The target is a type II toxin-antitoxin system HicB family antitoxin from Apilactobacillus kunkeei.

Target sequence: MTQINDKVLYPVVLENEGKDVFVKIPDIEGGFTQGKDVFDAIEMAKDAIGNLLEDIKPNEYPKPSDLDDIDVDDNQKIVYVDVDMGEFRRKHPRTVRRNVTIPEYLNVMAKNKKVNVSKVLSDALEEKLIK

Starting minibinder: GKSAAQRAMEEVAAELRRRGIEVTDDEVESIARFVRRVAEEVTTPKGIRVIGHRLALRFFPELLDDPLYPYEMAKRLLEAAREDARARAAQ

Computed backbone of the complex, before any changes:
């Protein structure tokens, strides 16, 4: 039984700006994004929260503000946005750099055919390790 | 004239087009406006990296396989946007 609930909830400020919806996440440093409409802006906010918190321990997440403590202008709306950080981490696993060597002729061919070698390596490792 | 952020994004757009990535005038305007709005609050390397990722994810998904370029793009745009802010403050 897990005692840690890795779901977070943050207030998010939305503002129409031309053809965009601007997003600010006041409680998270660097918490800015935008979307093409309100639905997209909320999805982008969820992704931004995931990106900004993924390398922070859950007990170090910024505390969410009370909506009443956030000043919004007349052209702004504020909503809560939730993110399941466990789900986010499973869909966006951390990557590491690893130096590998491959035959020169394959390196040249991969470059000429614009092969994503990191993707090929990841797929091959999954095939070998998860079967 | 055009803001420094607008000019910087036009230069980035030319670079992206040379790489075969479509960039519309509306996208140039949207990105320039965005970076001008957030530049004074996005100053750390992590914040810059996240902004670059946000821009790539929304506008240029072809760049998601190249983590350095979105960072360098965001850095250039945010630096130009900070010049715009200084010019306004000097009035």
């Amino acid at each position: 039984m897990t005692q840690i609930n890795d779901k977070v909830l943050y207030p998010v400020v939305l503002e129409n700006e031309g053809k965009d919806v601007f997003v600010k996440i006041p409680d998270i440093e660097g918490g800015f994004t935008q979307g093409k409409d309100v639905f997209d802006a909320i999805e982008m906010a969820k992704d931004a929260i995931g990106n900004l918190l993924e390398d922070i321990k859950p007990n170090e997440y910024p505390k969410p503000s009370d909506l009443d403590d956030i000043d919004v202008d007349d052209n702004q709306k504020i909503v809560y946005v939730d993110v399941d950080m466990g789900e986010f981490r499973r869909k966006h696993p951390r990557t590491v750099r690893r130096n590998v060597t491959i035959p020169e002729y394959l390196n040249v061919m991969a470059k000429n055919k614009k092969v994503n070698v990191s993707k090929v390596l990841s797929d091959a490792l999954e095939e070998k390790l998860i079967k | 004239g055009k803001s420094a952020a607008q000019r910087a994004m036009e230069e980035v757009a030319a670079e992206l087009r040379r790489r075969g990535i479509e960039v519309t005038d509306d996208e140039v305007e949207s990105i320039a406006r965005f970076v001008r709005r957030v530049a004074e609050e996005v100053t750390t390397p992590k914040g810059i990296r996240v902004i670059g990722h946000r821009l790539a994810l929304r506008f240029f998904p072809e760049l998601l396989d190249d983590p350095l370029y979105p960072y360098e793009m965001a850095k250039r745009l945010l630096e130009a946007a900070r010049e715009d802010a200084r010019a306004r403050a000097a009035q």

All structures and outcomes below are predictions from a structural model, plausible but not verified by experiment.

The first variant swaps binder Glu72 to Ile, in helix 5, and it ranks better than the starting design. Neither side chain keeps a steady contact with the target, and elsewhere binder Arg33 loses its salt bridge to target Glu17, so the contacts don't explain the gain. This variant becomes the baseline, the design on which further swaps are made and judged.

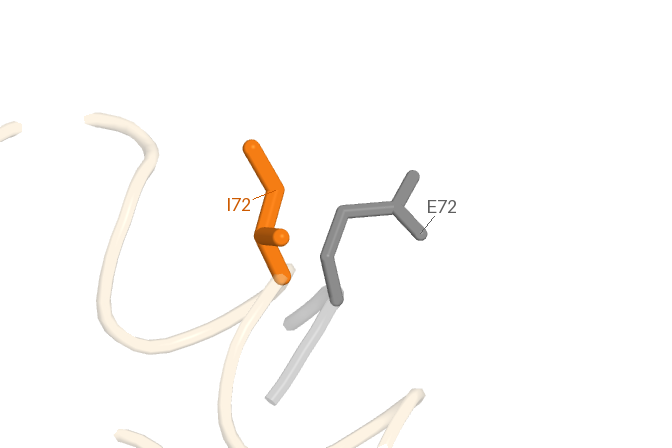
Binder Glu72 to Ile, with the old side chain in gray and the new one in orange; target residues, blue in the close-ups, are too distant to appear here. Only one of the repeated predictions is pictured each time, with dashes for its possible hydrogen bonds; the text counts only contacts that most of the models share.

Swapping binder Phe59 to Ile, in helix 3, comes out far behind in the prediction. The ring rests against target Gln34, whereas Ile finds no lasting partner, and nearby binder Leu57 loses touch with target Met44. The shorter, branched side chain probably cannot fill the space the ring occupies. Phe59 stays.

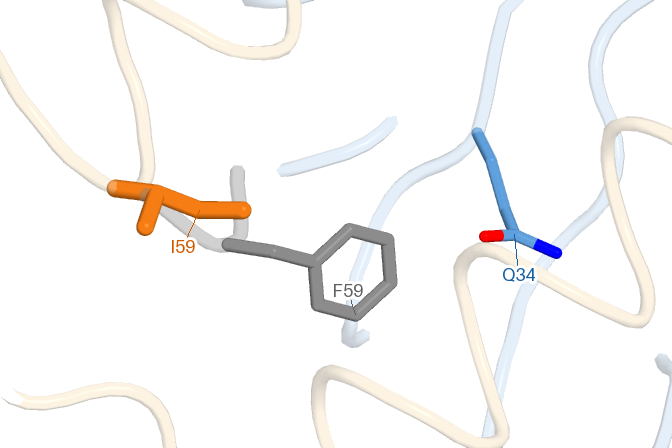
Binder Phe59 to Ile, beside target Gln34.

In helix 2, binder Glu41 to Met is strongly disfavored by the calculation. Both side chains lie against target Phe32, so that contact doesn't separate them. The missing negative charge may matter, since target Lys24 is close enough to pair with Glu41 in the starting design. The baseline keeps Glu.

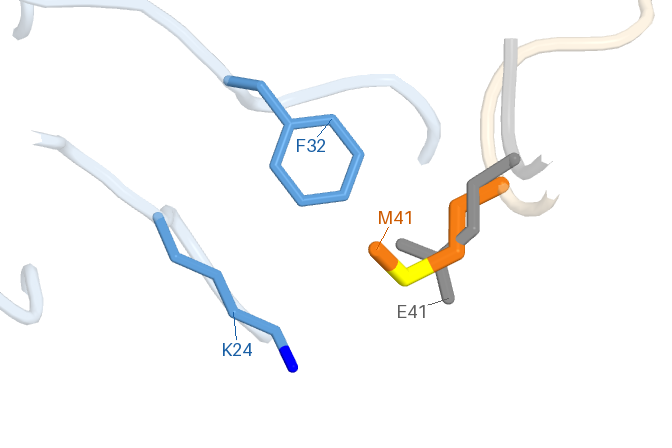
Binder Glu41 to Met, with target Lys24 and Phe32.

Binder Glu29 to Lys reverses a charge on helix 2, and the variant ranks far worse. In the baseline, Glu29 forms a salt bridge with target Lys19. The new Lys has no stable contact and is probably repelled by that former partner. Salt bridges appear from binder Arg33 to target Glu17 and from binder Glu41 to target Lys24, but apparently they don't compensate, and the swap is dropped.

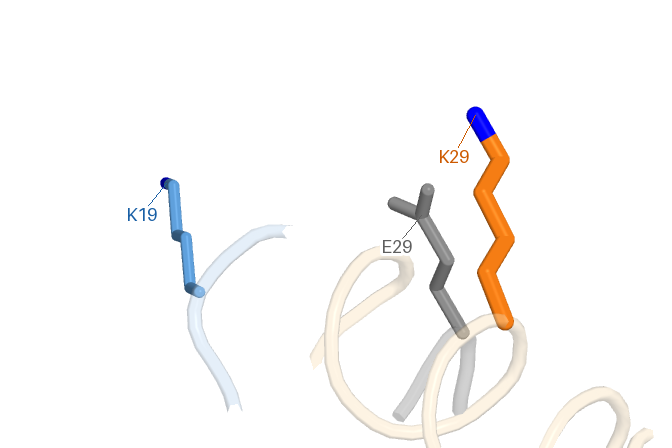
Binder Glu29 to Lys, near target Lys19.

Changing binder His53 to Asn, in helix 3, leaves the design behind the baseline. His only grazes target Asp47 and Asn51, and the smaller Asn holds no steady contact. Binder Arg54 next door also loses its hydrogen bond to target Asn51. The ring's extra reach may help here, so far as such light contacts can tell us. His53 remains.

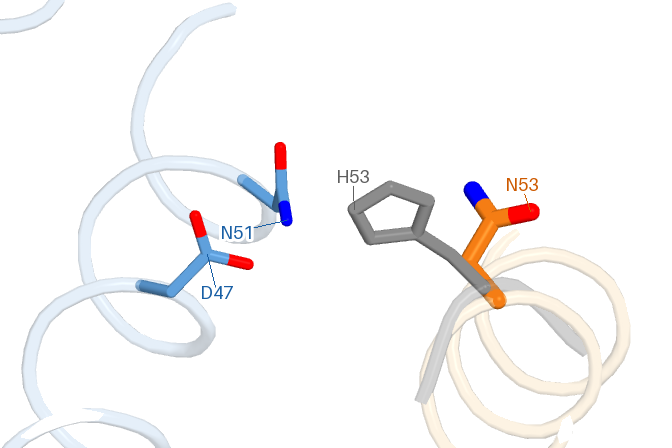
Binder His53 to Asn, with target Asp47 and Asn51.

With binder Arg37 to Met, in helix 2, the design comes out far behind. Arg does double duty, forming salt bridges with target Glu15 and Glu17 while leaning on target Phe22. Met still touches Phe22 and Glu17 but cannot pair with the acids. That suggests nonpolar contact alone is not enough at this spot, and Arg37 is kept.

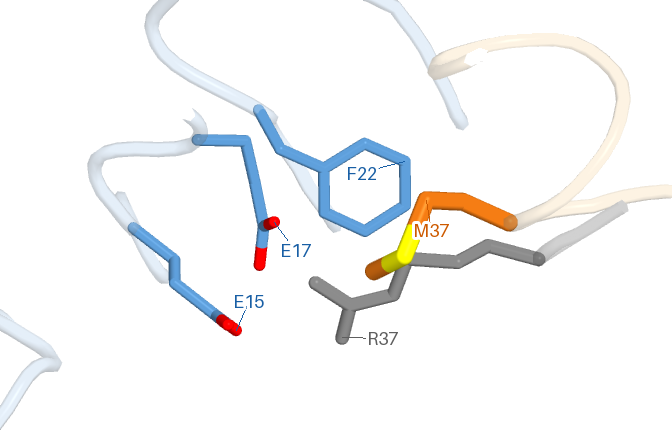
Binder Arg37 to Met, with target Glu15, Glu17 and Phe22.

The next variant takes binder Phe34 to Lys, also in helix 2, and it ranks far worse. Phe nestles among target Phe22, Phe32, Thr33 and Gln34. With Lys, the model cannot place the binder reliably, so there are no new contacts to read. A likely cause is the cost of burying a charge in a largely aromatic patch. The baseline is unchanged.

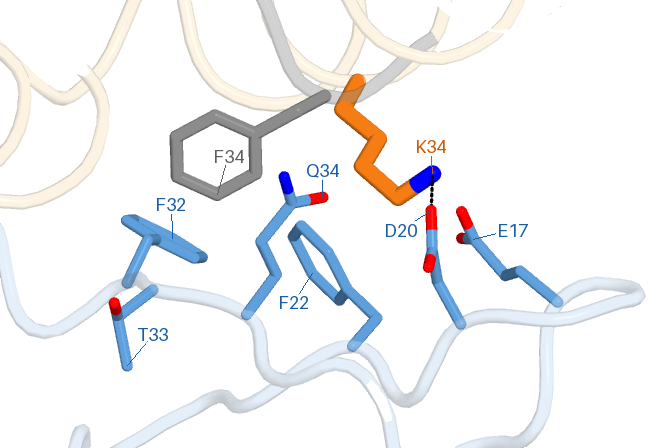
Binder Phe34 to Lys, with target Asp20, Phe22, Phe32 and Gln34 among the residues drawn.

At the same position, binder Phe34 to Glu is heavily disfavored. Glu touches target Gln34 and makes a backbone hydrogen bond with it, but it gives up the aromatic contacts and brings a negative charge close to target Asp20. The binder shifts, and its Asp26, Ser30 and Arg37 lose their links to target Lys19, Asp20 and Glu15, respectively. Neither charge seems to suit this site, and Phe34 stays.

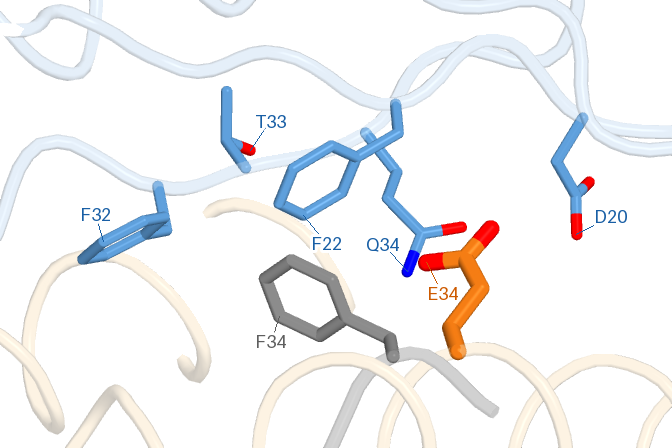
Binder Phe34 to Glu, with target Asp20, Phe22, Phe32, Thr33 and Gln34.

Binder Arg37 to Glu falls far behind in the prediction. Where Arg bridges to target Glu15 and Glu17, this variant yields no trustworthy arrangement of the complex. An acid facing those acids would be expected to repel them, and together with the Met variant, this points to a need for positive charge. The swap is discarded.

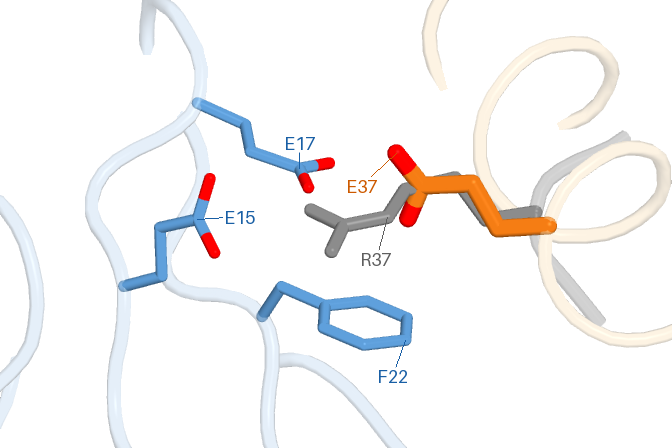
Binder Arg37 to Glu, shown with target Glu15, Glu17 and Phe22.

In helix 3, binder Gly47 to Gln comes out ahead. Gly has no side chain to offer, while Gln reaches target Gly30 in a loop. Other contacts appear too: binder Lys46 pairs with target Asp55, binder Val50 meets target Asn51, and binder Arg33 hydrogen bonds to the backbone of target Glu17. The added reach may help, as may Gln's greater tendency to form a helix. Gln47 joins Ile72 in the baseline.

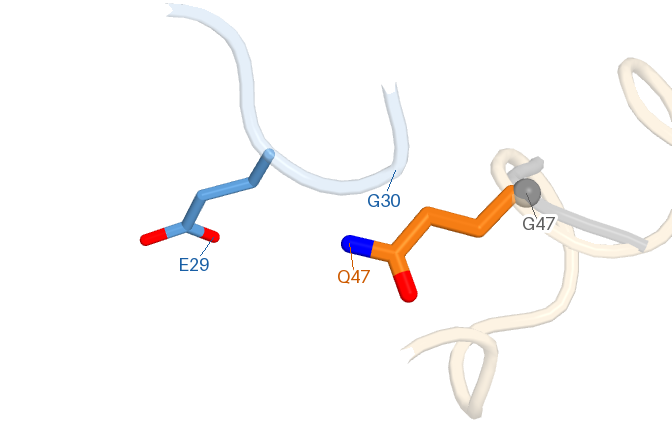
Binder Gly47 to Gln, beside target Glu29 and Gly30.

Trimming the neighboring binder Lys46 to Ala ranks far worse. Lys lies along target Leu52, hydrogen bonds to its backbone and forms the salt bridge with target Asp55. Ala does none of this, and the recently gained contacts of binder Gln47 and Val50 vanish as well. The long, positive side chain seems to anchor this end of helix 3, and it is retained.

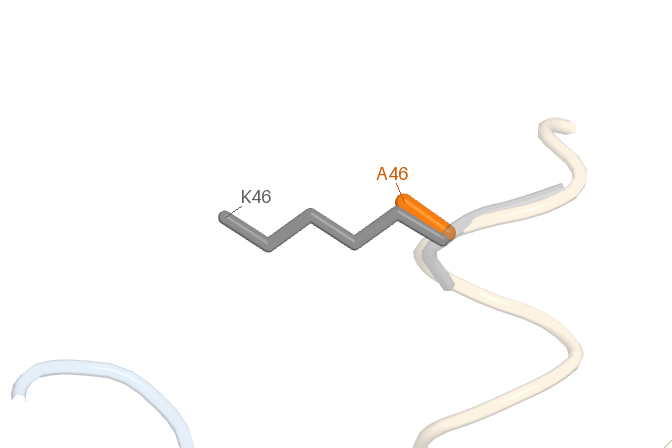
Binder Lys46 to Ala, with the old binder laid onto the new pose and no target residue near enough to draw.

Binder Phe34 to Tyr adds a hydroxyl to the ring, and the calculation strongly disfavors it. Tyr keeps the contacts with target Phe22, Thr33 and Gln34 but loses target Phe32. On helix 3, binder Val50 and Arg54 also let go of target Asn51. The site may be too snug or too nonpolar for the extra oxygen. The baseline keeps Phe.

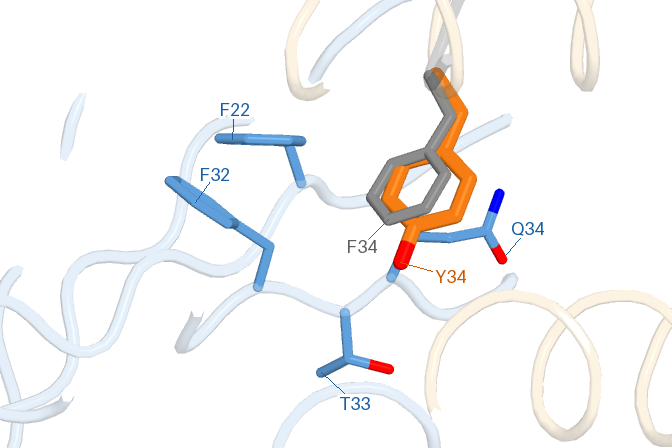
Binder Phe34 to Tyr, among target Phe22, Phe32, Thr33 and Gln34.

A turn earlier on helix 2, binder Ser30 to Val comes out far behind. Ser hydrogen bonds to target Asp20, while Val can only press against it. Crowding a carboxylate with a nonpolar group while removing its partner is probably costly, even though binder Glu29 gains a salt bridge to target Lys19. Ser30 stays.

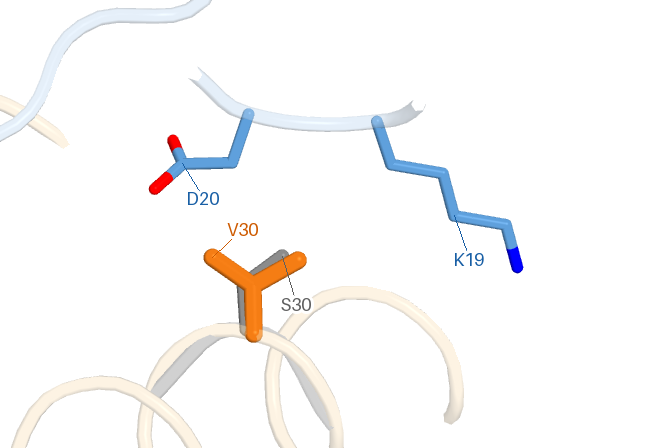
Binder Ser30 to Val, with target Lys19 and Asp20 and the old binder laid onto the new pose.

Shortening binder Gln47 to Ser ranks worse. Gln sits against target Gly30, which Ser only brushes. Binder Arg33 and Arg58 also lose their hydrogen bonds to the backbone of target Glu17 and Gly35, respectively. With both Gly and Ser trailing Gln, length and helix preference remain plausible explanations, and Gln47 is kept.

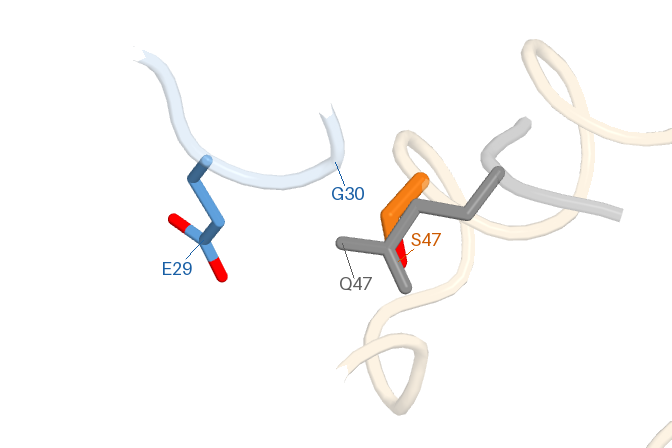
Binder Gln47 to Ser, beside target Glu29 and Gly30.

Binder Glu41 to Asp ranks about level with the baseline. The shorter acid still touches target Phe32, as Glu does. Met makes that contact too, yet falls far behind, so charge appears to matter more than length here. With no clear gain, Glu41 remains.

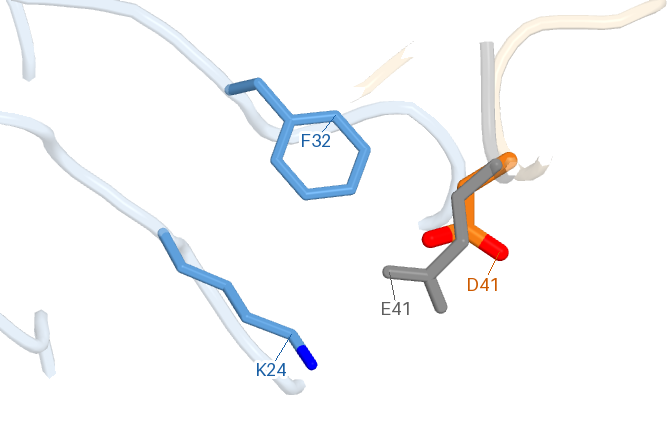
Binder Glu41 to Asp, with target Lys24 and Phe32.

Near the start of helix 2, binder Asp26 to Asn makes little difference to the prediction. The salt bridge with target Lys19 becomes a hydrogen bond to the same residue, suggesting that a neutral polar partner is enough. The baseline keeps Asp26.

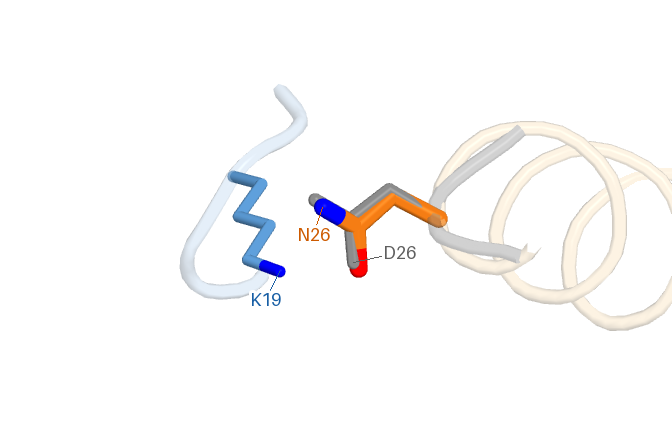
Binder Asp26 to Asn, next to target Lys19.

Swapping binder Arg58 to Gln, in helix 3, is disfavored by the calculation. Arg stretches along target Gln34, Gly35 and Lys36, hydrogen bonding to Gln34 and the Gly35 backbone, and forms a salt bridge with target Asp20. Gln preserves only the contacts with Gln34. Both reach and charge probably contribute, and Arg58 stays.

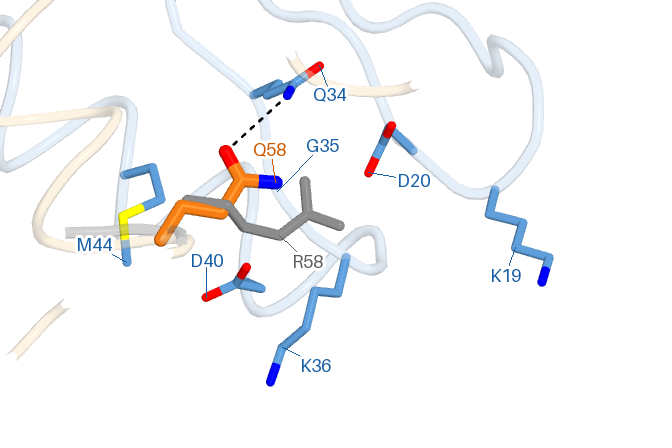
Binder Arg58 to Gln, with target Asp20, Gln34, Gly35 and Lys36 among the residues drawn.

One turn back on helix 3, binder Arg54 to Ser is favored by the calculation. Arg touches target Thr33 and Ala48, pairs with target Asp47, and hydrogen bonds to target Asn51 and the backbone of target Met44. Ser makes only a hydrogen bond to Thr33, but its neighbors gain contacts: binder Lys46 settles against target Asp55, binder Val50 against target Ala48, and binder Ile51 against target Phe32. A small side chain may let the helix seat more closely, outweighing what Arg provides. Ser54 is carried forward.

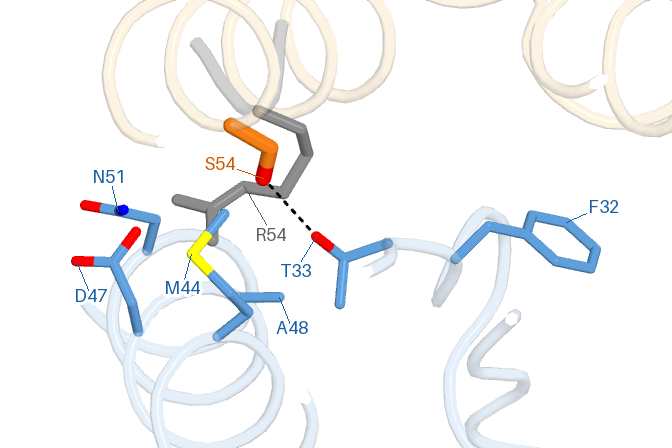
Binder Arg54 to Ser, with target Phe32, Thr33, Met44, Asp47, Ala48 and Asn51.

The best design overall combines Glu72 to Ile, Gly47 to Gln and Arg54 to Ser. It ranks far better than the start, and its interface is predicted with confidence.

Final minibinder: GKSAAQRAMEEVAAELRRRGIEVTDDEVESIARFVRRVAEEVTTPKQIRVIGHSLALRFFPELLDDPLYPYIMAKRLLEAAREDARARAAQ

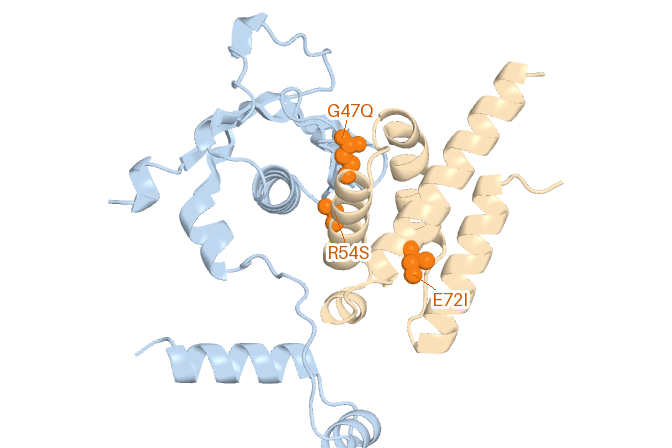
The whole final complex, with the target in pale blue, the binder in pale orange and the side chains that differ from the start as orange spheres.

Against this target, the predictions favor a nonpolar center ringed by matched polar contacts, carried by binder helices 2 and 3. At the center, binder Phe34 and Val38 cover target Phe22 and Phe32. Position 34 does best with a plain aromatic ring, as either charge or even an added hydroxyl ranks far worse. Binder position 59 likewise prefers Phe to Ile against target Gln34.

Around that center, the calculation favors long, positive side chains facing the target's acids: binder Arg37 at target Glu15 and Glu17, binder Lys46 at target Asp55, and binder Arg58 at target Asp20. Elsewhere on the binder, it prefers a small hydrogen bond donor at 30, an acid of either length at 41 and Glu over Lys at 29, while 26 accepts Asp or Asn. Helix 3 ranks best with Gln at 47, His at 53 and a small Ser at 54, and Ile72 is favored without any steady target contact. The predictions argue against removing the positive anchors, setting like charges face to face, or putting nonpolar side chains in place of binder Ser30, Arg37 or Glu41.